The target is a BrnT family toxin from Luteibacter, possibly one domain of the full protein. Its site combines strand residues with flanking loops and a short stretch of helix, offering hydrophobic, aromatic and charged side chains to an 81-residue minibinder.

Target sequence: MAIHFEWDETKALANKAKHGVSFRSALAVFLDAHALDRHDKGDHTEDRFVTLGLVQGYLLVVVYTLRHDAVRLISAREATRHEAIPYWKHRSIHARP

Starting binder: MNIIKIPRIADDLTLRILDDDDVERTLPVTAADDTVTAEVPDSLRVRTSAGERPDGSELVRVLARTPDGQELALPAYVEPQ

Backbone model:
């Protein structure tokens, strides 16, 4: 069994129209070993995770859930300048040779 | 001993983490109904991905790999037994 990515295509199109970020390109956030994560335990029916990671020179905030056999994307956008600060701080500590 | 749990997003996952020296370390895993549990020896210093939490419940990035070589970096908590 392989790891699968999934999303609602209508929501993916709305996300692209609103934020300029395709869900397919956002998948590369899961290749950033230095990404920052948080658990969003708000009012959602499923637990959501938020990952701040570097994708092709852009820092993205990607919201998703983890399911038994899939990773389900909910939204993706470029990080704000304020959000980028902790990413680069974390990266500078751990990315040094 | 600490443990890491992630949902069982695929069968036969191998789990690895980065230590403080950026070395990938493969962890012993046990699969159960809905979760995969990895053992983290006390001697292993694991890099946190969620910043500084004093309560011992820290998020780390876990490198989950399938037998066919697909790999994702996913968040997981490091918990005391």
């Amino acid at each position: 069994m392989a790891i699968h990515f999934e999303w609602d295509e209508t929501k993916a199109l709305a996300n692209k129209a609103k934020h300029g970020v395709s869900f397919r390109s956002a998948l590369a956030v899961f290749l950033d070993a230095h990404a920052l994560d948080r658990h969003d335990k708000g009012d959602h029916t499923e637990d959501r995770f938020v990952t701040l990671g570097l994708v092709q020179g852009y820092l993205l905030v990607v919201v998703y859930t983890l399911r038994h056999d899939a990773v389900r994307l909910i939204s993706a956008r470029e990080a704000t300048r304020h959000e980028a600060i902790p990413y680069w701080k974390h990266r500078s500590i751990h990315a040094r040779p | 001993m600490n443990i890491i749990k992630i949902p069982r997003i695929a069968d036969d996952l191998t789990l690895r983490i980065l230590d403080d020296d950026d070395v990938e370390r493969t962890l012993p895993v046990t699969a159960a109904d809905d979760t995969v549990t990895a053992e983290v020896p006390d001697s292993l210093r694991v890099r946190t991905s969620a910043g500084e939490r004093p309560d011992g419940s820290e998020l780390v990035r876990v490198l989950a790999r399938t037998p066919d070589g697909q790999e994702l970096a996913l968040p997981a908590y490091v918990e005391p037994q």

At the start, the binder's sixth strand runs across target F5, F30, H39, F49 and Y64. Its fifth strand meets target D37 and R38, and its N-terminal segment reaches target I3, L66 and H68. All structures and binding outcomes here are computed; none is measured. Each mutant is made from the incumbent, the best design so far, and compared with it. Replacements are always in the binder.

## Mutant 1: L13->Q, L59->Y

Binder L13 has no steady partner, while L59 rests against target D37 and R38. Predicted binding is greatly reduced, and the incumbent stays. The mutant cannot be placed reliably on the target. Tyrosine may crowd the interface, or glutamine may unsettle its loop; the pair does not tell us which.

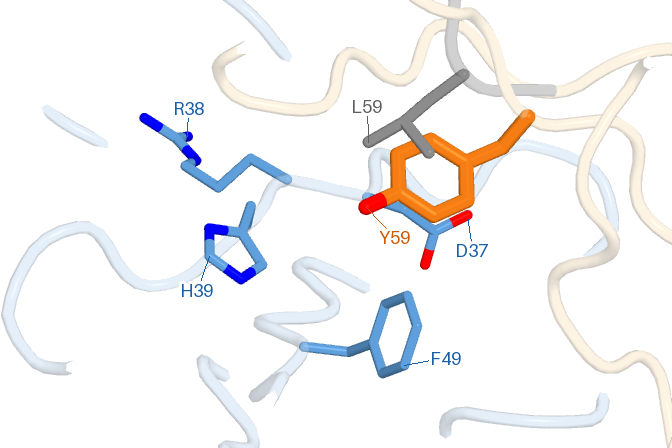
L59->Y near target D37, R38, H39 and F49, with the old side chain gray, the new one orange and target residues blue. In every panel, a dashed line is a polar contact in that particular model; the description keeps to bonds found in a majority of the models.

## Mutant 2: I9->H, L59->M

Binder I9 touches target I3 and H68, with a backbone hydrogen bond to H68, and L59 lies against D37 and R38. Predicted binding is essentially unchanged, so neither replacement is kept. H9 contacts target I3 and L66 and hydrogen-bonds to the backbone of R67 and H68, while M59 extends to F49. Flexible, nonpolar methionine seems a reasonable stand-in for leucine.

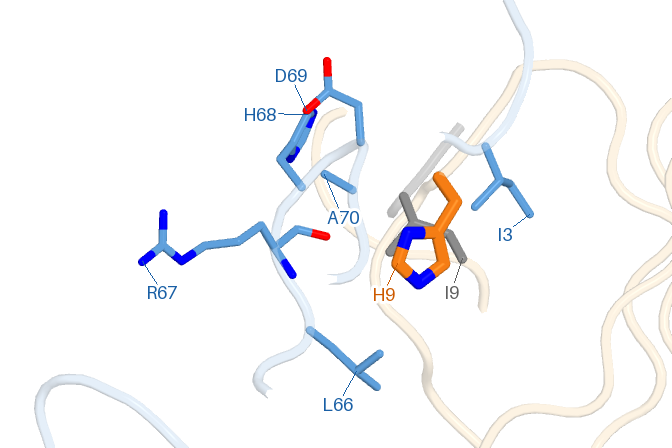
I9->H beside target I3, L66, R67 and H68.

## Mutant 3: Y77->W

Binder Y77 leans on target H39 and hydrogen-bonds to it. The modelled interaction gets stronger, and this mutant becomes the incumbent. W77 gives up that bond but spans target H39, D47 and F49, and binder I6 and I9 now reach target L66. The broader indole ring probably buries more of the aromatic patch.

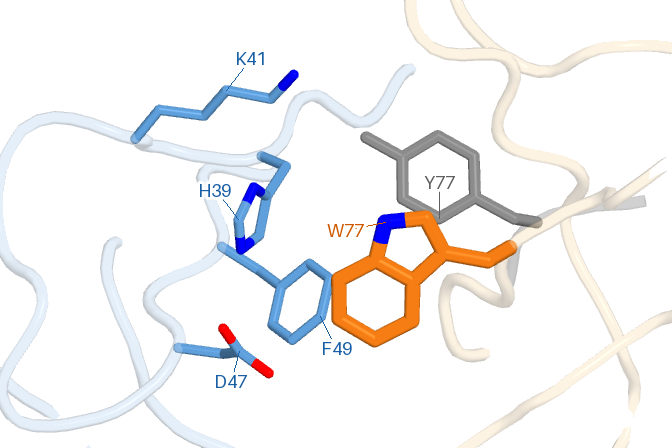
Y77->W among target H39, K41, D47 and F49.

## Mutant 4: L13->A

Binder L13 only grazes target I3. The mutant is predicted to bind more weakly and is dropped. A13 has no lasting contact, and binder I6 and I9 both lose target L66. The leucine may therefore brace the N-terminal segment, contributing more than its own contact suggests.

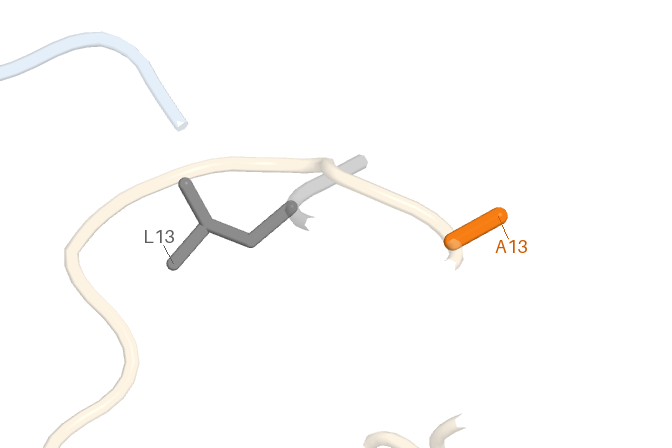
L13->A, with the old binder laid onto the new pose and no target residue close enough to draw.

## Mutant 5: I9->L, G51->D

Binder I9 sits against target I3 and L66, and G51 just brushes L36. Predicted binding is improved, and both replacements carry forward. L9 meets target I3 and A70 and pairs its backbone with H68, while D51 lies against R38. A carboxylate should suit an arginine neighbour, although no salt bridge appears and the credit cannot be divided here.

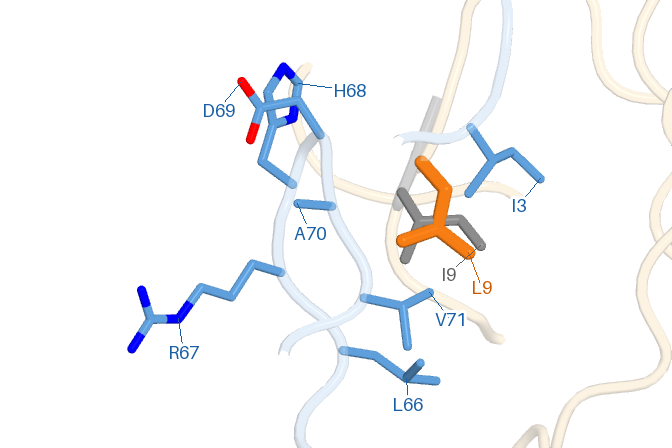
I9->L with target I3, L66, H68 and A70.

## Mutant 6: L18->I, E58->R

Binder L18 lightly touches target A33 and H34, and E58 has no regular partner. The modelled interaction stays about level, leaving the incumbent in place. I18 skims A33, and R58 finds nothing to hold. Both positions are probably too peripheral for even a charge reversal at 58 to register.

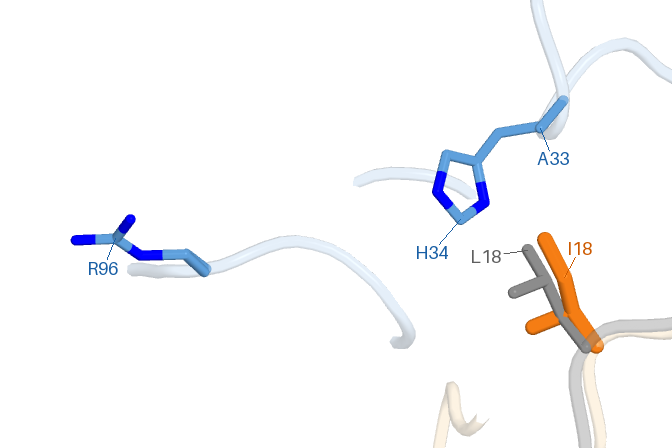
L18->I near target A33, H34 and R96.

## Mutant 7: D20->L, D51->Y

Binder D20 makes glancing contact with target H94, and D51 rests on R38. Predicted binding hardly moves, and the pair is set aside. L20 has no stable contact, but Y51 spreads over target L36, D37, R38 and L52 and forms a backbone hydrogen bond with D37. Meanwhile binder L9 loses its bond to H68, L13 leaves I3, and L59 leaves F49. Gains and losses plausibly cancel.

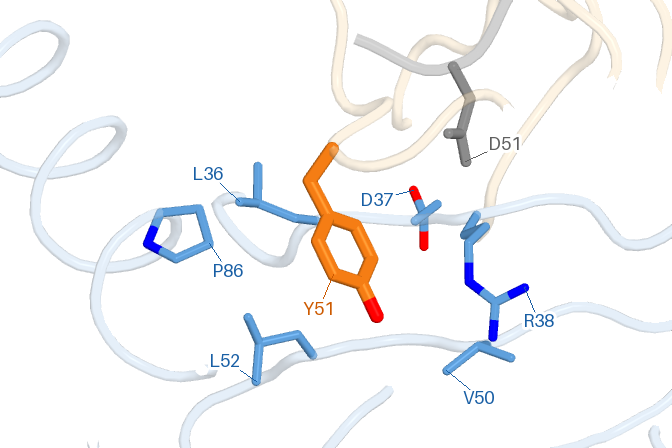
D51->Y beside target L36, D37, R38 and L52, with the old binder laid onto the new pose.

## Mutant 8: R53->Q, L74->K

Binder R53 forms a salt bridge with target D47, and L74 lies against F30. The modelled interaction gets much weaker, so the incumbent stands. No dependable complex emerges. Glutamine removes an ion pair, and lysine brings a charge to a hydrophobic contact; either could be costly.

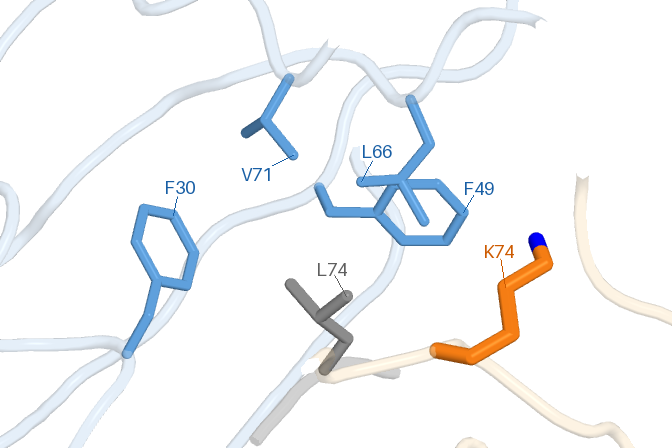
L74->K near target F30, F49, L66 and V71, with the mutant laid onto the earlier design's pose.

## Mutant 9: L59->N, L74->I, P75->V, W77->Y

Binder L59 covers target D37, R38, H39 and F49, and L74 touches F30. P75 nestles among D37, F49, Y64 and L66, and W77 meets H39 and F49. This mutant is predicted to bind far more weakly and is discarded. Its position on the target is uncertain. Reversing the earlier gain at 77 probably contributes, but the whole centre of the interface changes at once.

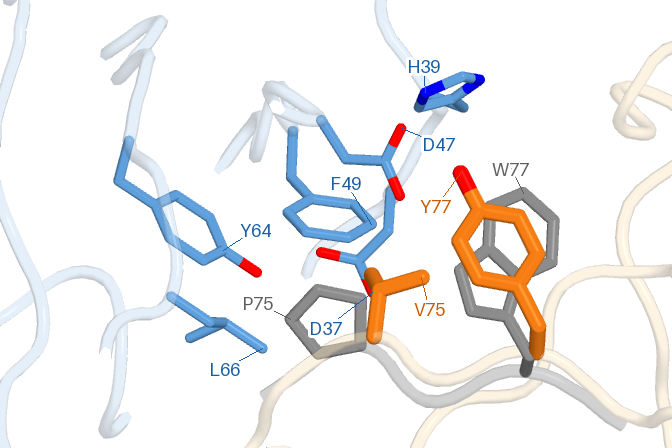
P75->V and W77->Y with target D37, H39, F49, Y64 and L66.

## Mutant 10: P7->G, L13->V, L59->D, L63->F

Binder P7 contacts target L66, L13 contacts I3, and L63 contacts A33, while L59 spans D37, R38, H39 and F49. Predicted binding is sharply reduced, and nothing is retained. There is no trustworthy arrangement to inspect. Aspartate at 59 might repel target D37, and the smaller residues at 7 and 13 might loosen the N-terminal segment.

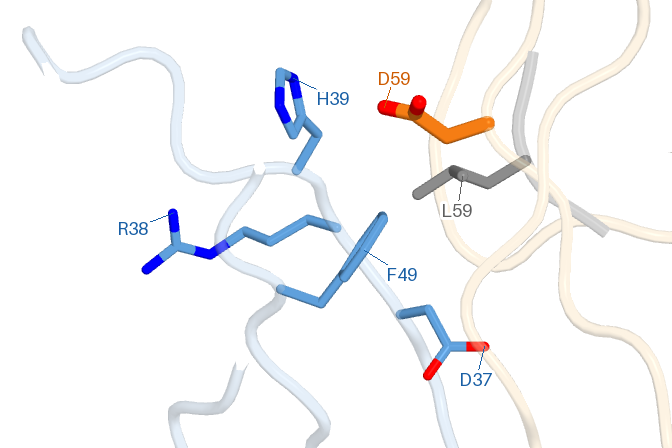
L59->D near target D37, R38, H39 and F49, with the mutant laid onto the earlier design's pose.

## Mutant 11: L44->I, L63->F

Binder L44 has no consistent target contact, and L63 rests on target A33. The mutant is predicted to bind more tightly and takes over as incumbent. I44 remains uninvolved and F63 keeps A33; elsewhere binder P7 gains target R67, A10 gains I3, and D51 gains H39. The larger ring may cover the small alanine better, though neither replacement is isolated. F63 alone is thus unlikely to explain mutant 10.

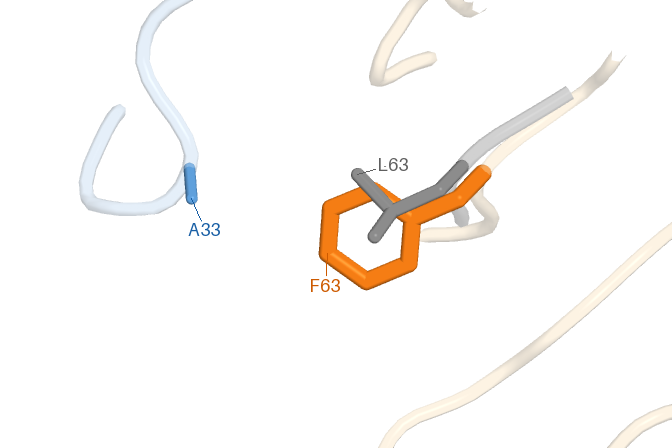
L63->F beside target A33.

## Mutant 12: R61->N

Binder R61 forms a salt bridge with target D37, lies along A35 and hydrogen-bonds to its backbone. The modelled interaction gets weaker, and arginine stays. N61 manages only a hydrogen bond to D37. Short, neutral asparagine apparently cannot match a side chain that both pairs with the acid and reaches the neighbouring backbone.

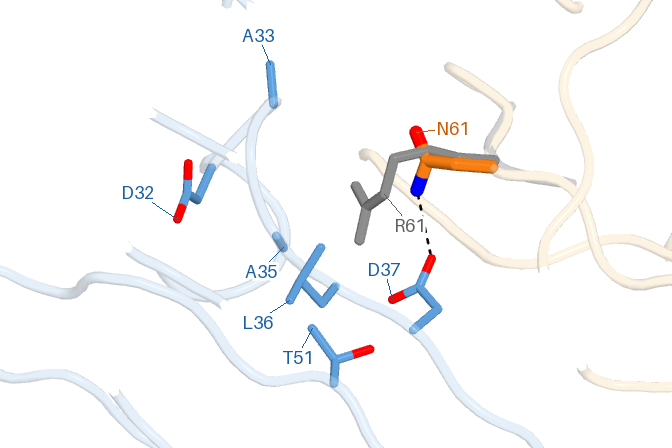
R61->N among target D32, A33, A35 and D37.

## Mutant 13: L18->I

In this incumbent, binder L18 has no persistent partner. Predicted binding is about the same, so the replacement is not adopted. I18 now touches target P97, but this contact at the end of the target chain seems to be worth little.

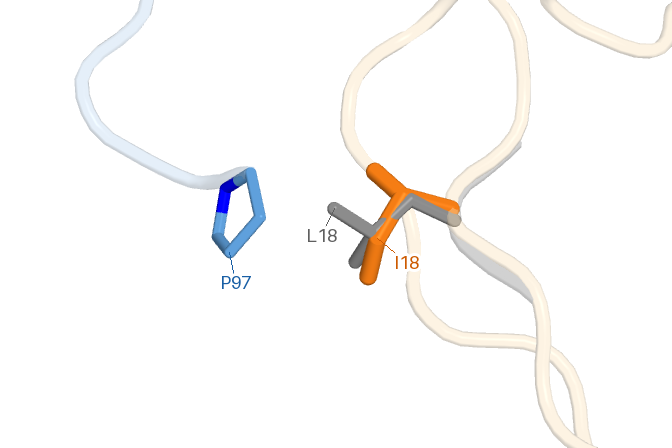
L18->I next to target P97.

## Mutant 14: L18->I, E52->R, D68->P, Q70->L

Binder L18 is again without a partner, E52 grazes target H39 and K41, and D68 grazes M1 and A2. Q70 contacts A2 and I3 and hydrogen-bonds to the I3 backbone. Predicted binding is improved, and all four replacements enter the incumbent. L70 switches to target L31, while R52 and P68 remain marginal and I18 makes no steady contact. Binder R8 also gains a backbone bond to target D69 as L9 loses its bond to H68. The leucine pairing and a proline-stiffened loop are possible reasons, but neither is tested alone.

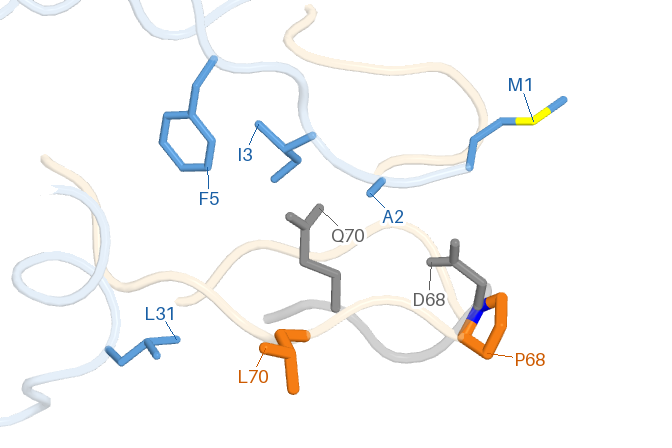
Q70->L and D68->P with target M1, A2, I3, F5 and L31.

## Mutant 15: P7->A, D34->N, L59->F, R61->K

Binder P7 lies against target L66 and R67, D34 brushes H68, and L59 covers D37, R38 and F49. R61 touches A35, bonds to the D32 backbone and pairs with D37. The modelled interaction gets far weaker, and the incumbent holds. A7 loses L66 and F59 trades F49 for H39, although N34 hydrogen-bonds to H68 and K61 preserves the salt bridge. Poorer hydrophobic packing may be responsible; the ion pair is evidently not enough to offset these changes.

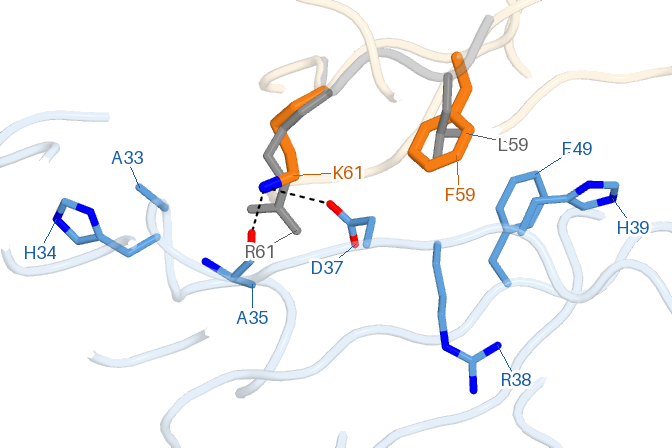
R61->K and L59->F near target A35, D37, R38, H39 and F49.

## Mutant 16: L70->Y

Binder L70 sits against target L31. Predicted binding is effectively unchanged, and leucine remains. Y70 makes only faint contact with L31, which suggests that close packing here is not essential.

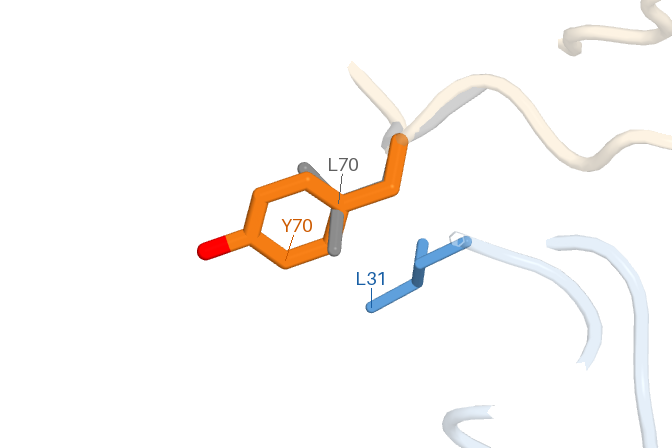
L70->Y beside target L31.

## Mutant 17: D51->G

Binder D51 touches target R38 and H39 and hydrogen-bonds to the H39 backbone. Restoring the original glycine gives a mutant predicted to bind more weakly, so D51 is kept. G51 scarcely reaches H39, and a new backbone bond from binder A50 to H39 does not compensate. Since tyrosine was tolerated in mutant 7, having a side chain against R38 may matter more than its charge.

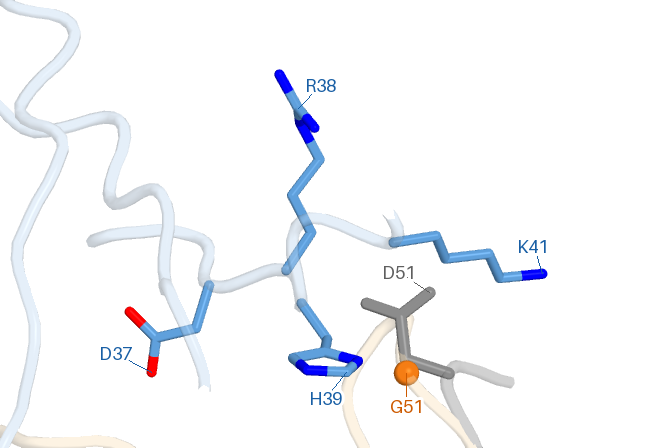
D51->G with target D37, R38, H39 and K41.

## Mutant 18: L9->D, T66->L

Binder L9 rests on target L66, and binder T66 on target M1. Predicted binding is greatly reduced, and both replacements are rejected. The binding geometry becomes uncertain. Histidine was tolerated at 9 in mutant 2, so burying a carboxylate is a likelier problem than polarity itself, though the replacement at 66 may share the blame.

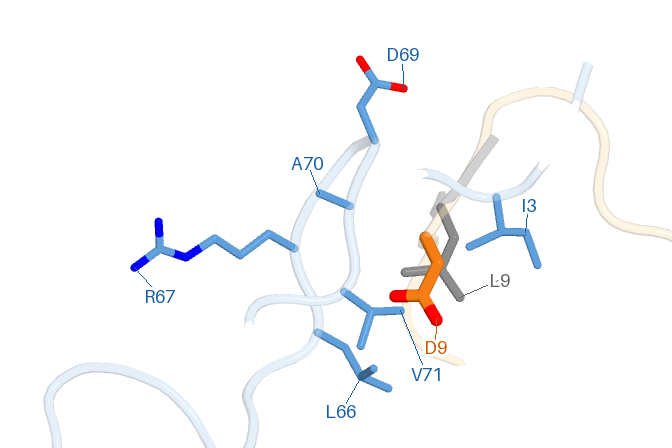
L9->D near target I3, L66, R67 and D69, with the mutant laid onto the earlier design's pose.

## The resulting design

The best design overall is mutant 14, which is predicted to bind far more tightly than the start, with a confidently modelled interface. It carries I9->L, L18->I, L44->I, G51->D, E52->R, L63->F, D68->P, Q70->L and Y77->W.

Final binder: MNIIKIPRLADDLTLRIIDDDDVERTLPVTAADDTVTAEVPDSIRVRTSADRRPDGSELVRVFARTPPGLELALPAWVEPQ

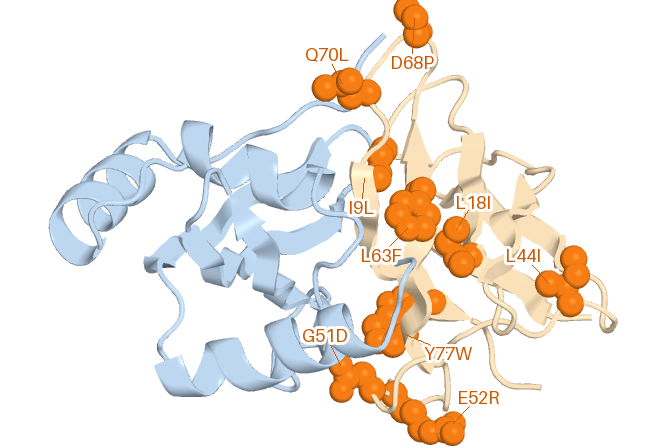
The whole final complex, with the target pale blue, the binder pale orange and side chains that differ from the start as orange spheres.

## What this target wants

The predictions favor a hydrophobic sixth strand. Binder L72 and L74 cover target F30, A73 pairs with its backbone, P75 fits among F49, Y64 and L66, and a large aromatic at 77 spans H39 and F49. Nearby, they favor leucine or perhaps methionine at 59, arginine at 61 facing target D37, and a side chain at 51 against R38. Binder P7 and L9 cover target L66, apparently supported by L13. Binder F63 against target A33 and the R53 salt bridge to D47 also belong to the favored design, though their individual worth is untested. Positions 18 and 70 look more permissive.

The clearest things to avoid are shrinking binder residues 13, 51 or 61, since each such change alone reduces predicted binding. Charges at 9, 59 or 74, aromatic rings or asparagine at 59, and loss of the prolines at 7 or 75 also look risky, although that evidence comes only from combined replacements.